# Side chains at the interface of a PhoU minibinder

The target is the phosphate-specific transport system accessory protein PhoU, from Bacteroidota.

Target sequence: MQELNNQAQDIEQLKEDILGMMDQVLSQLEKAKTALEESDTNIANEILALEKKVNATDISIVKSCENILALYAPVASDLRFVMAVLNISNQLERIGDHAEGIAEYIIDEEINIKFSKKILEGVRFYEMFEIALSMVSDAIYGFTKEDTEILKWVFGKDKTLNKINKKIPEIISENTKKKPEPLKQNLYLFSIMKKLERVGDLAKNIAEETIFYLDAKIIKHKRARKYKEFKKPND

Starting binder sequence: MTKYQFDIKKVFAMIALRFIEPIGGENSALYKRLQIYKNAEDEEGLEGFDEEFLENVQDEFGEKNPEISDLIKVFRKLQ

Here is the predicted structure of the unmutated complex.
Amino acid sequence: MQELNNQAQDIEQLKEDILGMMDQVLSQLEKAKTALEESDTNIANEILALEKKVNATDISIVKSCENILALYAPVASDLRFVMAVLNISNQLERIGDHAEGIAEYIIDEEINIKFSKKILEGVRFYEMFEIALSMVSDAIYGFTKEDTEILKWVFGKDKTLNKINKKIPEIISENTKKKPEPLKQNLYLFSIMKKLERVGDLAKNIAEETIFYLDAKIIKHKRARKYKEFKKPND
Amino acid sequence: MTKYQFDIKKVFAMIALRFIEPIGGENSALYKRLQIYKNAEDEEGLEGFDEEFLENVQDEFGEKNPEISDLIKVFRKLQ
């Protein structure tokens, strides 16, 4: 009795911890967008401080998952949840790494990021950033609310994100021919856009893991109902 | 080769050509190699794009246009 109550409490704490990590990572991305828009190194340094917290939170979540597995040997839905959290925590930490990478570019005086408005509009940079942000936000909200319909929106947005990304090399090449300075900035811009594509991929992975976890719960309920209907006295 | 590695090498080639042209490097074997890389459609089209190639570009053009040296430093950072 006491051990079952402790397992439920530790599972609930794990849920709270992963939701907290989700909020931290979403904040990093929102700050990355603002730091680029405003060329603000102070906001970029806040991202780095958040990354230290994100890394510590990831380590803590992994340890909590290991302790739950070792102490309780959970089965069925609790085991599935712990495994989902391990996967999702890894995806979130990787999103944080990309936000950190963007912040490092902003802070680095040798890089001295100066993207022209023309190239940013040409590659649809901030549109892409908003799509990546909304994919992460949708994945988080769908996980929090256990809402598979919201999670499915992530896949549609991924298609748009990928379409934008396929055009980037061609657009950069044409920009290089017409406006050759500052051309090295185009490599950094490309790198940032690849990080945003990866953020979208990671949000998609979170949505897939969540749907898989939720569908396993739904399939169990449908199977139990189907078994009862089979045993009905009529034919 | 990852899709990122493929794409960033093509972008490097596109930009490097623009830095070599103003210093009259259009007849160089390295310039012609960069044109091949710019137009690559698959991993085979990037054959030979390695650290030795970057060193050769640096050696031939780096002092003539310091922007080429800077471009190579940026590319190495992004690998």
């Amino acid at each position: 009795m006491q051990e079952l109550n402790n397992q439920a409490q530790d599972i609930e704490q794990l849920k709270e911890d992963i939701l907290g990590m989700m909020d931290q990572v979403l904040s990093q991305l929102e700050k990355a967008k603002t730091a680029l828009e405003e060329s603000d190194t102070n906001i970029a340094n806040e991202i780095l401080a958040l990354e230290k917290k994100v890394n510590a939170t990831d380590i803590s979540i992994v340890k909590s998952c290991e302790n739950i597995l070792a102490l309780y040997a959970p089965v069925a839905s609790d085991l599935r949840f712990v495994m989902a959290v391990l996967n999702i925590s890894n995806q979130l930490e990787r999103i944080g790494d990309h936000a950190e990478g963007i912040a490092e570019y902003i802070i680095d005086e040798e890089i001295n990021i100066k993207f022209s408005k023309k190239i940013l509009e040409g590659v649809r940079f901030y549109e892409m950033f908003e799509i990546a942000l909304s994919m992460v936000s949708d994945a988080i909200y769908g996980f929090t609310k256990e809402d598979t319909e919201i999670l499915k929106w992530v896949f549609g947005k991924d298609k748009t994100l990928n379409k934008i990304n396929k055009k980037i090399p061609e657009i950069i090449s044409e920009n290089t021919k017409k406006k050759p300075e500052p051309l090295k900035q185009n490599l950094y811009l490309f790198s940032i856009m690849k990080k945003l594509e990866r953020v979208g991929d990671l949000a998609k992975n979170i949505a897939e893991e969540t749907i898989f976890y939720l569908d396993a719960k739904i399939i169990k309920h449908k199977r139990a109902r189907k078994y009862k209907e089979f045993k009905k006295p009529n034919d | 080769m990852t899709k990122y590695q493929f794409d960033i090498k093509k972008v490097f080639a596109m930009i490097a050509l623009r830095f070599i042209e103003p210093i009259g490097g259009e007849n160089s074997a390295l310039y012609k190699r960069l044109q091949i890389y710019k137009n690559a459609e698959d991993e085979e089209g990037l054959e030979g794009f390695d650290e030795e190639f970057l060193e050769n570009v640096q050696d031939e053009f780096g002092e003539k246009n310091p922007e080429i040296s800077d471009l190579i430093k940026v590319f190495r950072k992004l690998q």

Nothing here is measured at the bench: every structure and every effect on binding is a computed prediction.

## Where binder helices 1 and 4 meet the target

What happens when Ile15Val/Glu67Asp shortens a side chain on each of these helices? Predicted affinity is lower than for the starting design, which remains the incumbent. There, binder Ile15 rests against target Leu183 and Leu187, and Glu67 forms a salt bridge with target Lys184. The variant cannot be placed reliably on the target, so lost reach is only a possible explanation.

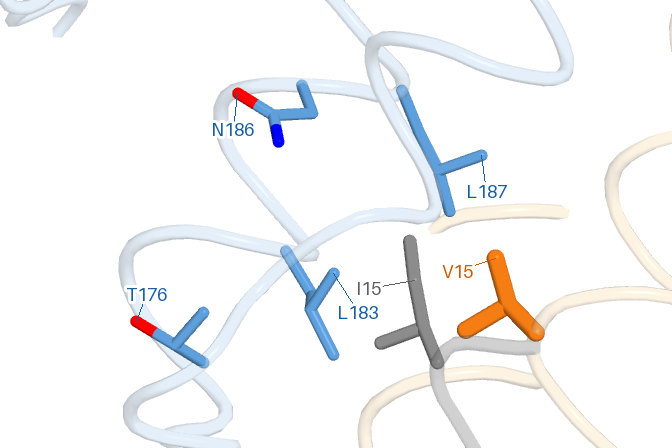
Ile15Val near target Leu183 and Leu187, with the old side chain in gray, the new one in orange and target residues in blue. Dashes in these pictures mark polar contacts in a single prediction; the text follows the consensus of the predictions, so the two can differ.

How does the binder fare with Arg18Ile/Leu78Ile? It is predicted to bind far more tightly, and this variant becomes the incumbent. On helix 1, Arg18 hydrogen-bonds to the backbone of target Thr176 and lies against Lys177 and Leu183; Ile18 meets target Ser173 and Lys177 without bringing a positive charge. On helix 4, Ile78 keeps leucine's contacts with target Tyr188 and Ser191 but leaves Tyr105 and Leu187.

The whole binder also shifts, pairing its Lys3 with target Glu197 and letting its Tyr4 hydrogen-bond to target Ser191. Relief of charge repulsion may contribute, but neither substitution can take the credit alone.

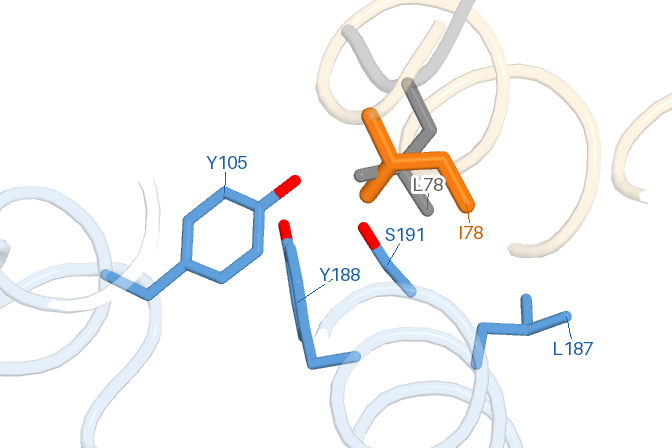
Leu78Ile among target Tyr105, Leu187, Tyr188 and Ser191.

What does Ile8Met/Phe19Arg do on helix 1? Predicted affinity is about the same, so the incumbent stays. Binder Met8 keeps isoleucine's contact with target Phe190 and adds Leu187 and Ser191. Arg19, like the ring it replaces, lies against target Pro180 and Leu183, and it hydrogen-bonds to the backbone of Thr176 and Pro180. Losses elsewhere, including the salt bridge from binder Asp70 to target Lys184, may offset these gains.

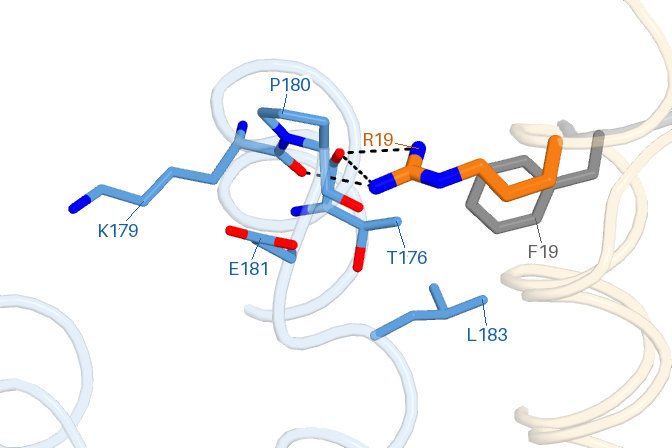
Phe19Arg beside target Thr176, Pro180 and Leu183.

And if Tyr4Leu/Val74His removes a ring from helix 1 and adds one to helix 4? The modelled interface deteriorates sharply, leaving no dependable binding geometry. Leucine cannot make the hydrogen bond from Tyr4 to target Ser191. Histidine is larger and more polar than Val74, which nestles among target Lys184, Leu187 and Tyr188. Either change could be responsible.

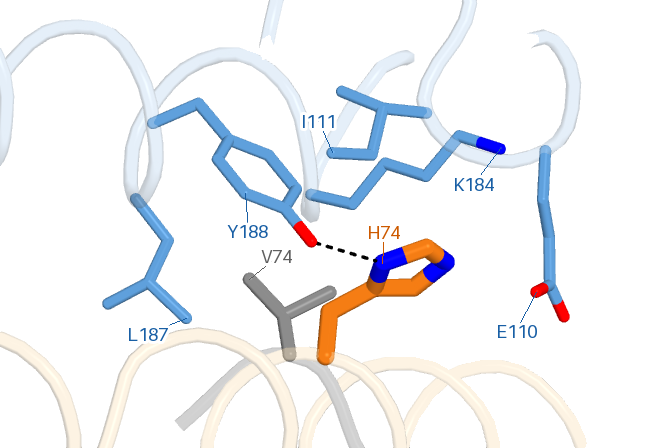
Val74His with target Lys184, Leu187 and Tyr188.

What follows from Lys77Gln/Ile78Trp, at the end of helix 4? The pair is predicted to be harmless but brings no advantage, and is not kept. Gln77 exchanges lysine's salt bridge to target Asp108 for a hydrogen bond to Tyr188. Trp78 gives up isoleucine's contact with target Tyr188, retains Ser191 and reaches Leu187 and Phe190. There appears to be room here for a large ring.

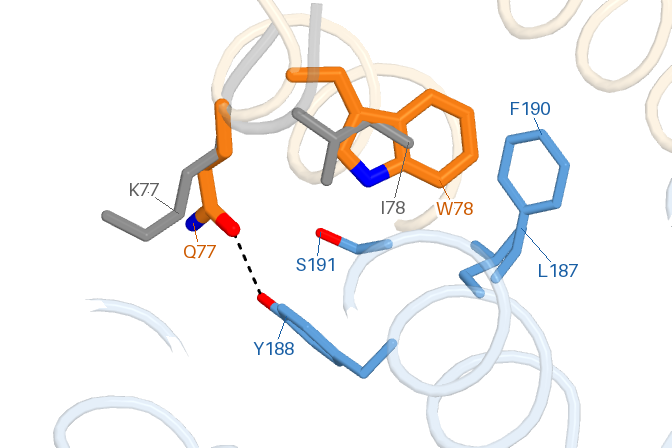
Lys77Gln/Ile78Trp near target Leu187, Tyr188, Phe190 and Ser191, with the old binder laid onto the new pose.

## The rim of the interface

How does Phe19Asn/Asp70Tyr compare with the incumbent? It underperforms badly in silico. Binder Phe19 ordinarily covers target Thr176, Pro180 and Leu183, while Asp70 pairs with target Lys184. The variant docks differently, with Asn19 hydrogen-bonding to target Ser191 and Lys195, and Tyr70 against target Phe190 and Lys194. These fresh contacts come at the expense of the earlier arrangement.

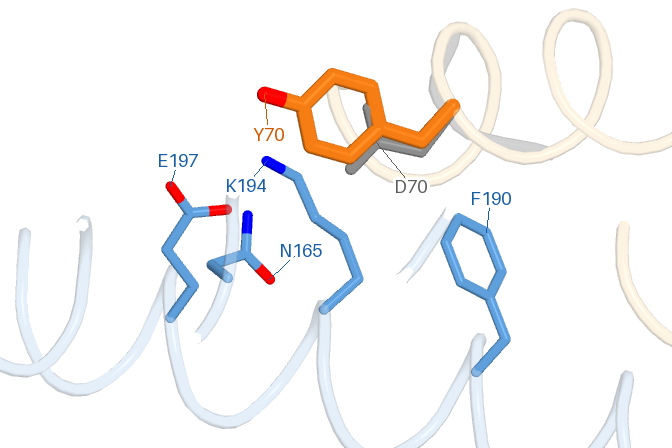
Asp70Tyr near target Phe190 and Lys194, with the old binder superimposed on the new pose.

What about the neighbouring substitutions Ile18His/Phe19Trp? Predicted affinity is much lower. His18 still touches target Lys177 but loses Ser173, and Trp19 meets the same residues as phenylalanine. Further along helix 1, binder Val11 loses target Phe190, and Asp7 no longer lies against target Lys194. Bulkier rings may disturb how the helix sits, though the local contacts hardly explain so large a drop.

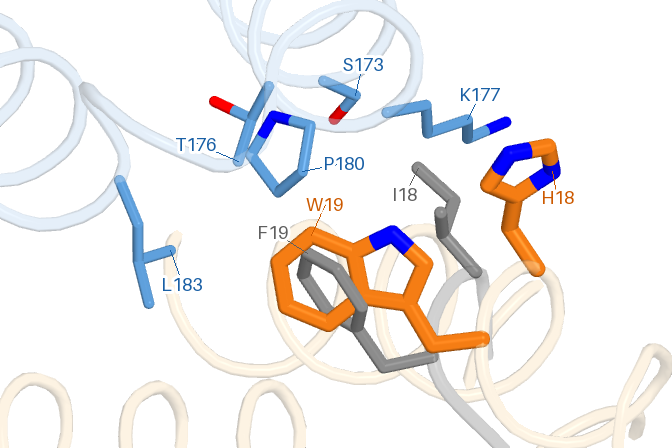
Ile18His/Phe19Trp alongside target Ser173, Thr176, Lys177, Pro180 and Leu183.

Where does Met14His/Lys73Asn leave the binder? It is predicted to bind far more weakly. On helix 1, Met14 leans on target Pro169, whereas His14 touches Ser173 instead. On helix 4, Lys73 forms a salt bridge with Glu110 in a target loop, whereas Asn73 finds no lasting partner. The cost could come from the lost nonpolar contact, the lost charge pair or both.

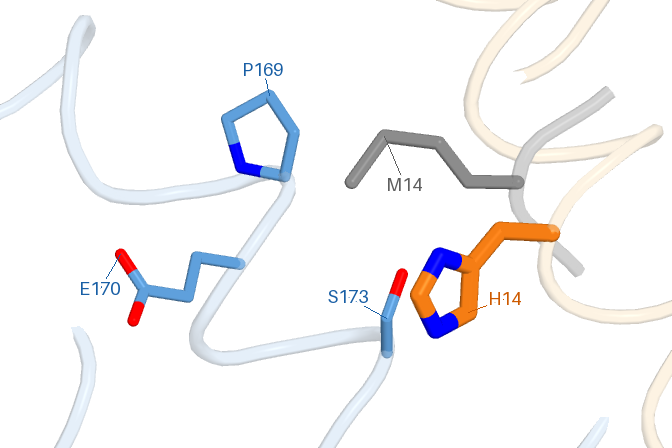
Met14His beside target Pro169, Glu170 and Ser173.

## Around target Leu187, Phe190 and Lys194

What difference does one more carbon make, in Val74Leu? The substitution is predicted to be very harmful. Valine fits against target Lys184, Leu187 and Tyr188, but with leucine no trustworthy complex emerges. Together with the earlier histidine variant, this suggests a space too tight for a larger side chain, even a hydrophobic one.

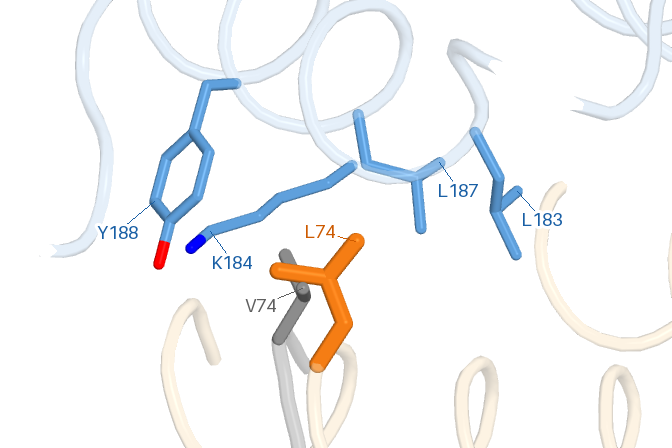
Val74Leu among target Leu183, Lys184, Leu187 and Tyr188.

How does helix 1 respond to Val11Arg? Predicted affinity is far lower. Binder Val11 sits against target Pro169 and Phe190, and the variant has no convincing placement. Arginine would probably have to shed water from its charged tip to occupy this nonpolar patch, with little compensation.

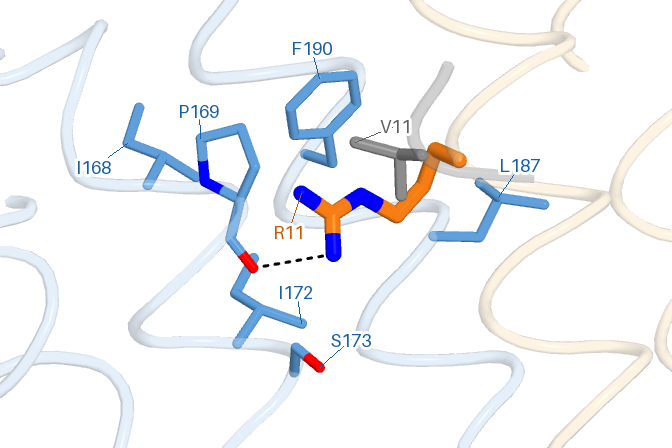
Val11Arg facing target Pro169, Ile172, Leu187 and Phe190.

What comes of Tyr4Thr/Asp70Glu? The modelled interface improves, and both substitutions pass into a new incumbent. Thr4 keeps tyrosine's contact with target Lys194, but hydrogen-bonds to Arg198 in place of Ser191. Glu70 touches target Leu183 and gives up aspartate's salt bridge to Lys184. A small hydroxyl-bearing residue may suit the basic surface facing position 4, although this variant does not separate the two effects.

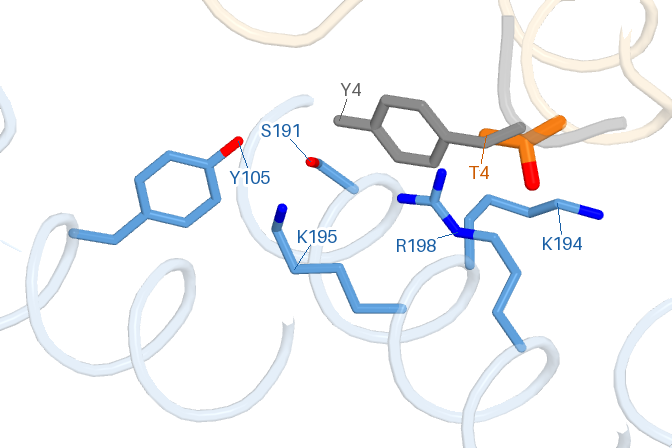
Tyr4Thr near target Ser191, Lys194 and Arg198.

What if one nonpolar pair replaces another, as in Met14Ile/Ile78Phe? The variant underperforms the new incumbent by a wide margin in silico. Beforehand, Met14 spans target Pro169 and Ser173, and Ile78 meets target Tyr188 and Ser191; afterwards, the binder's position is uncertain. The earlier tolerance of Trp78 casts some suspicion on Ile14, but that comparison involves a different background.

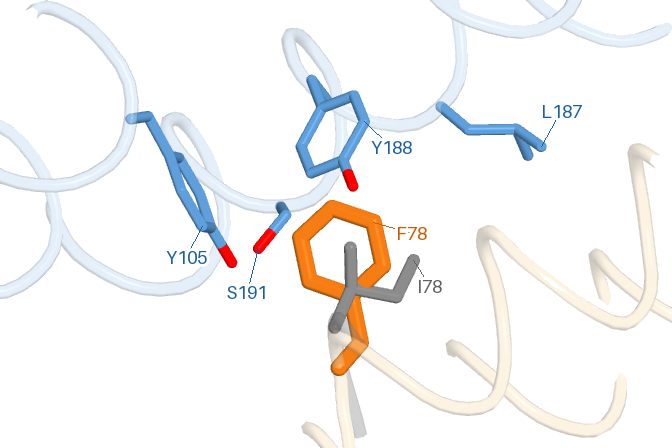
Ile78Phe near target Tyr105, Leu187, Tyr188 and Ser191, with the variant laid onto the earlier design's pose.

What is the effect of trimming helix 1 with Asp7Ser/Ile8Val? Predicted affinity is essentially unchanged, and the incumbent stands. Ser7 replaces aspartate's salt bridge to target Lys194 with a hydrogen bond and removes a negative charge near target Glu197, so loss and relief may cancel. Val8 touches target Phe190 as isoleucine does, and binder Lys3 gains a salt bridge to target Asp201.

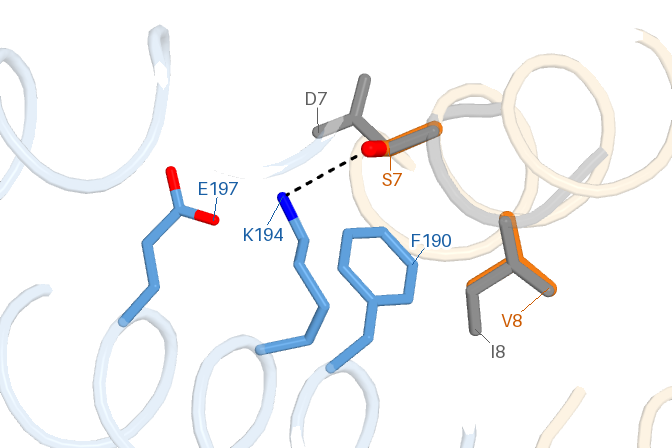
Asp7Ser/Ile8Val with target Phe190, Lys194 and Glu197.

## Along the target helix from Pro169 to Lys177

How does the combination Val11Arg/Ile18Asn behave? It is predicted to bind much more weakly. It removes the nonpolar side chains that meet target Pro169 and Phe190 (Val11) and target Lys177 (Ile18), and yields no reliable structure to inspect. Since Arg11 alone is damaging in the earlier background, this says little about Asn18.

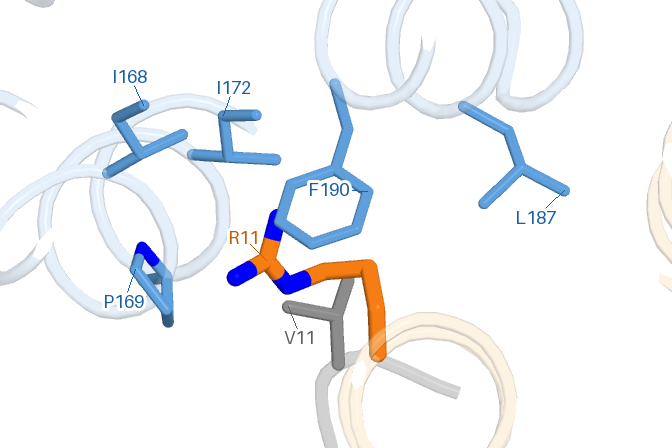
Val11Arg amid target Ile168, Pro169, Ile172, Leu187 and Phe190.

What happens with Asp7Ile/Val11Trp? The modelled interface deteriorates severely, and the new contacts cannot be assigned. Isoleucine cannot preserve the salt bridge from Asp7 to target Lys194, though the serine variant suggests that bridge is replaceable. Tryptophan may be too bulky for valine's place by target Pro169 and Phe190, or position 7 may need to stay polar.

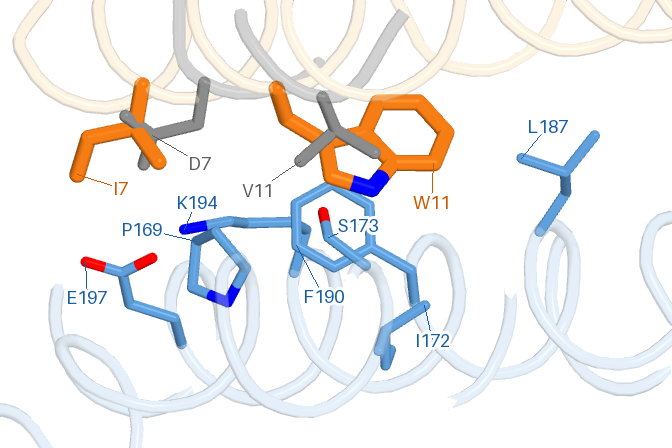
Asp7Ile/Val11Trp with target Pro169, Ile172, Phe190, Lys194 and Glu197.

And what happens with Val11Phe? Predicted affinity is far higher, making this the incumbent. Phe11 retains valine's contacts with target Pro169 and Phe190 and extends to Ile172 and Leu187. Its binder neighbours adjust: Ile8 leaves target Phe190, and Ile15 trades target Leu183 for Ser173. The credit belongs to this lone substitution, whose flat, uncharged ring seems to fill a hydrophobic hollow that valine only partly occupies.

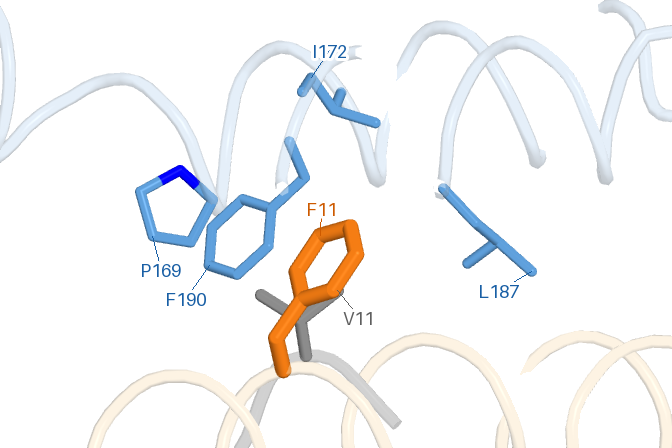
Val11Phe among target Pro169, Ile172, Leu187 and Phe190.

What does a charge bring, in Ile18Lys? It is predicted to be strongly harmful. Lys18 keeps isoleucine's contacts with target Ser173 and Lys177 and even forms a salt bridge with Glu174, but its positive charge lies close to that of Lys177. Repulsion plausibly outweighs the new pairing, which would also fit the gain that accompanies replacing Arg18.

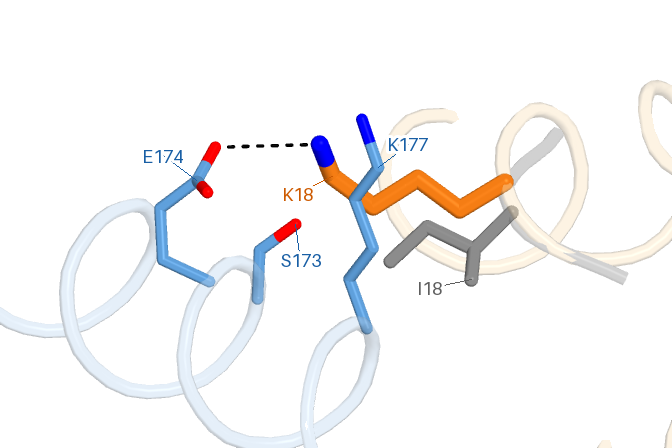
Ile18Lys beside target Ser173, Glu174 and Lys177.

How does Phe11Ile/Glu70Asp turn out? The variant is predicted to bind more weakly and is set aside. Ile11 holds target Ile172 and Phe190 but loses Pro169 and Leu187. Asp70 regains a salt bridge to target Lys184, which Glu70 merely touches in the incumbent. Poorer filling at position 11 is a likely cause, though position 70 may share in it.

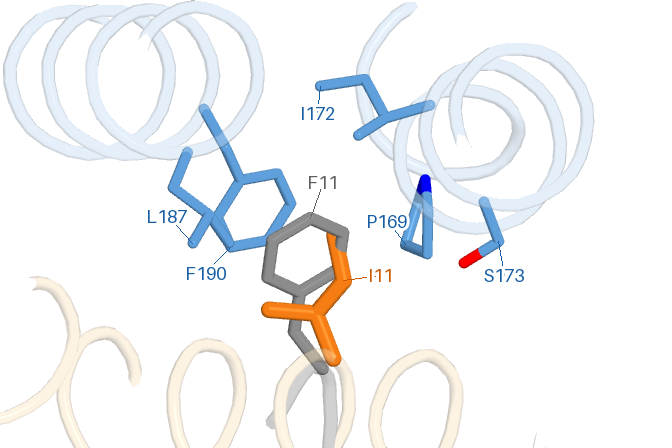
Phe11Ile with target Pro169, Ile172, Leu187 and Phe190.

## The interface as a whole

The best design of the series carries Tyr4Thr/Val11Phe/Arg18Ile/Asp70Glu/Leu78Ile. It far outperforms the starting binder in silico, and its interface is modelled with confidence.

Final binder sequence: MTKTQFDIKKFFAMIALIFIEPIGGENSALYKRLQIYKNAEDEEGLEGFDEEFLENVQDEFGEKNPEISELIKVFRKIQ

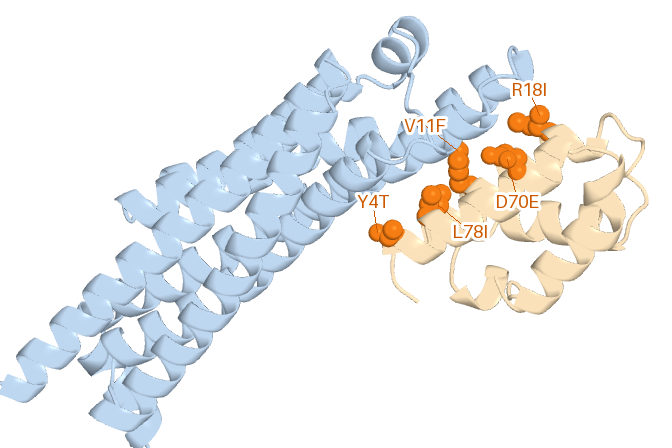
The final complex, with the target in pale blue, the binder in pale orange and side chains that differ from the start as orange spheres.

What does PhoU want from a binder? The predictions favor a closely fitted hydrophobic centre on helices 1 and 4. Single substitutions give the clearest evidence: phenylalanine at binder position 11, between target Pro169, Ile172, Leu187 and Phe190; compact valine at 74, against target Leu187 and Tyr188; and uncharged isoleucine at 18, beside target Lys177. Binder Met14, Ile15, Phe19, Leu71 and Ile78 extend this surface, although their individual contributions are not isolated.

Around that centre, the favored design is polar. Binder Lys3, Asp7, Lys73 and Lys77 pair with target Glu197, Lys194, Glu110 and Asp108 respectively, with neutral polar replacements tolerated at 7 and 77 in paired substitutions. Binder Thr4 and Glu70 are favored together.

The predictions argue against arginine at 11, positive charge at 18 and extra bulk at 74, and, less directly, against tryptophan at 11. On this surface, an added salt bridge is not expected to make up for poor packing or a nearby like charge.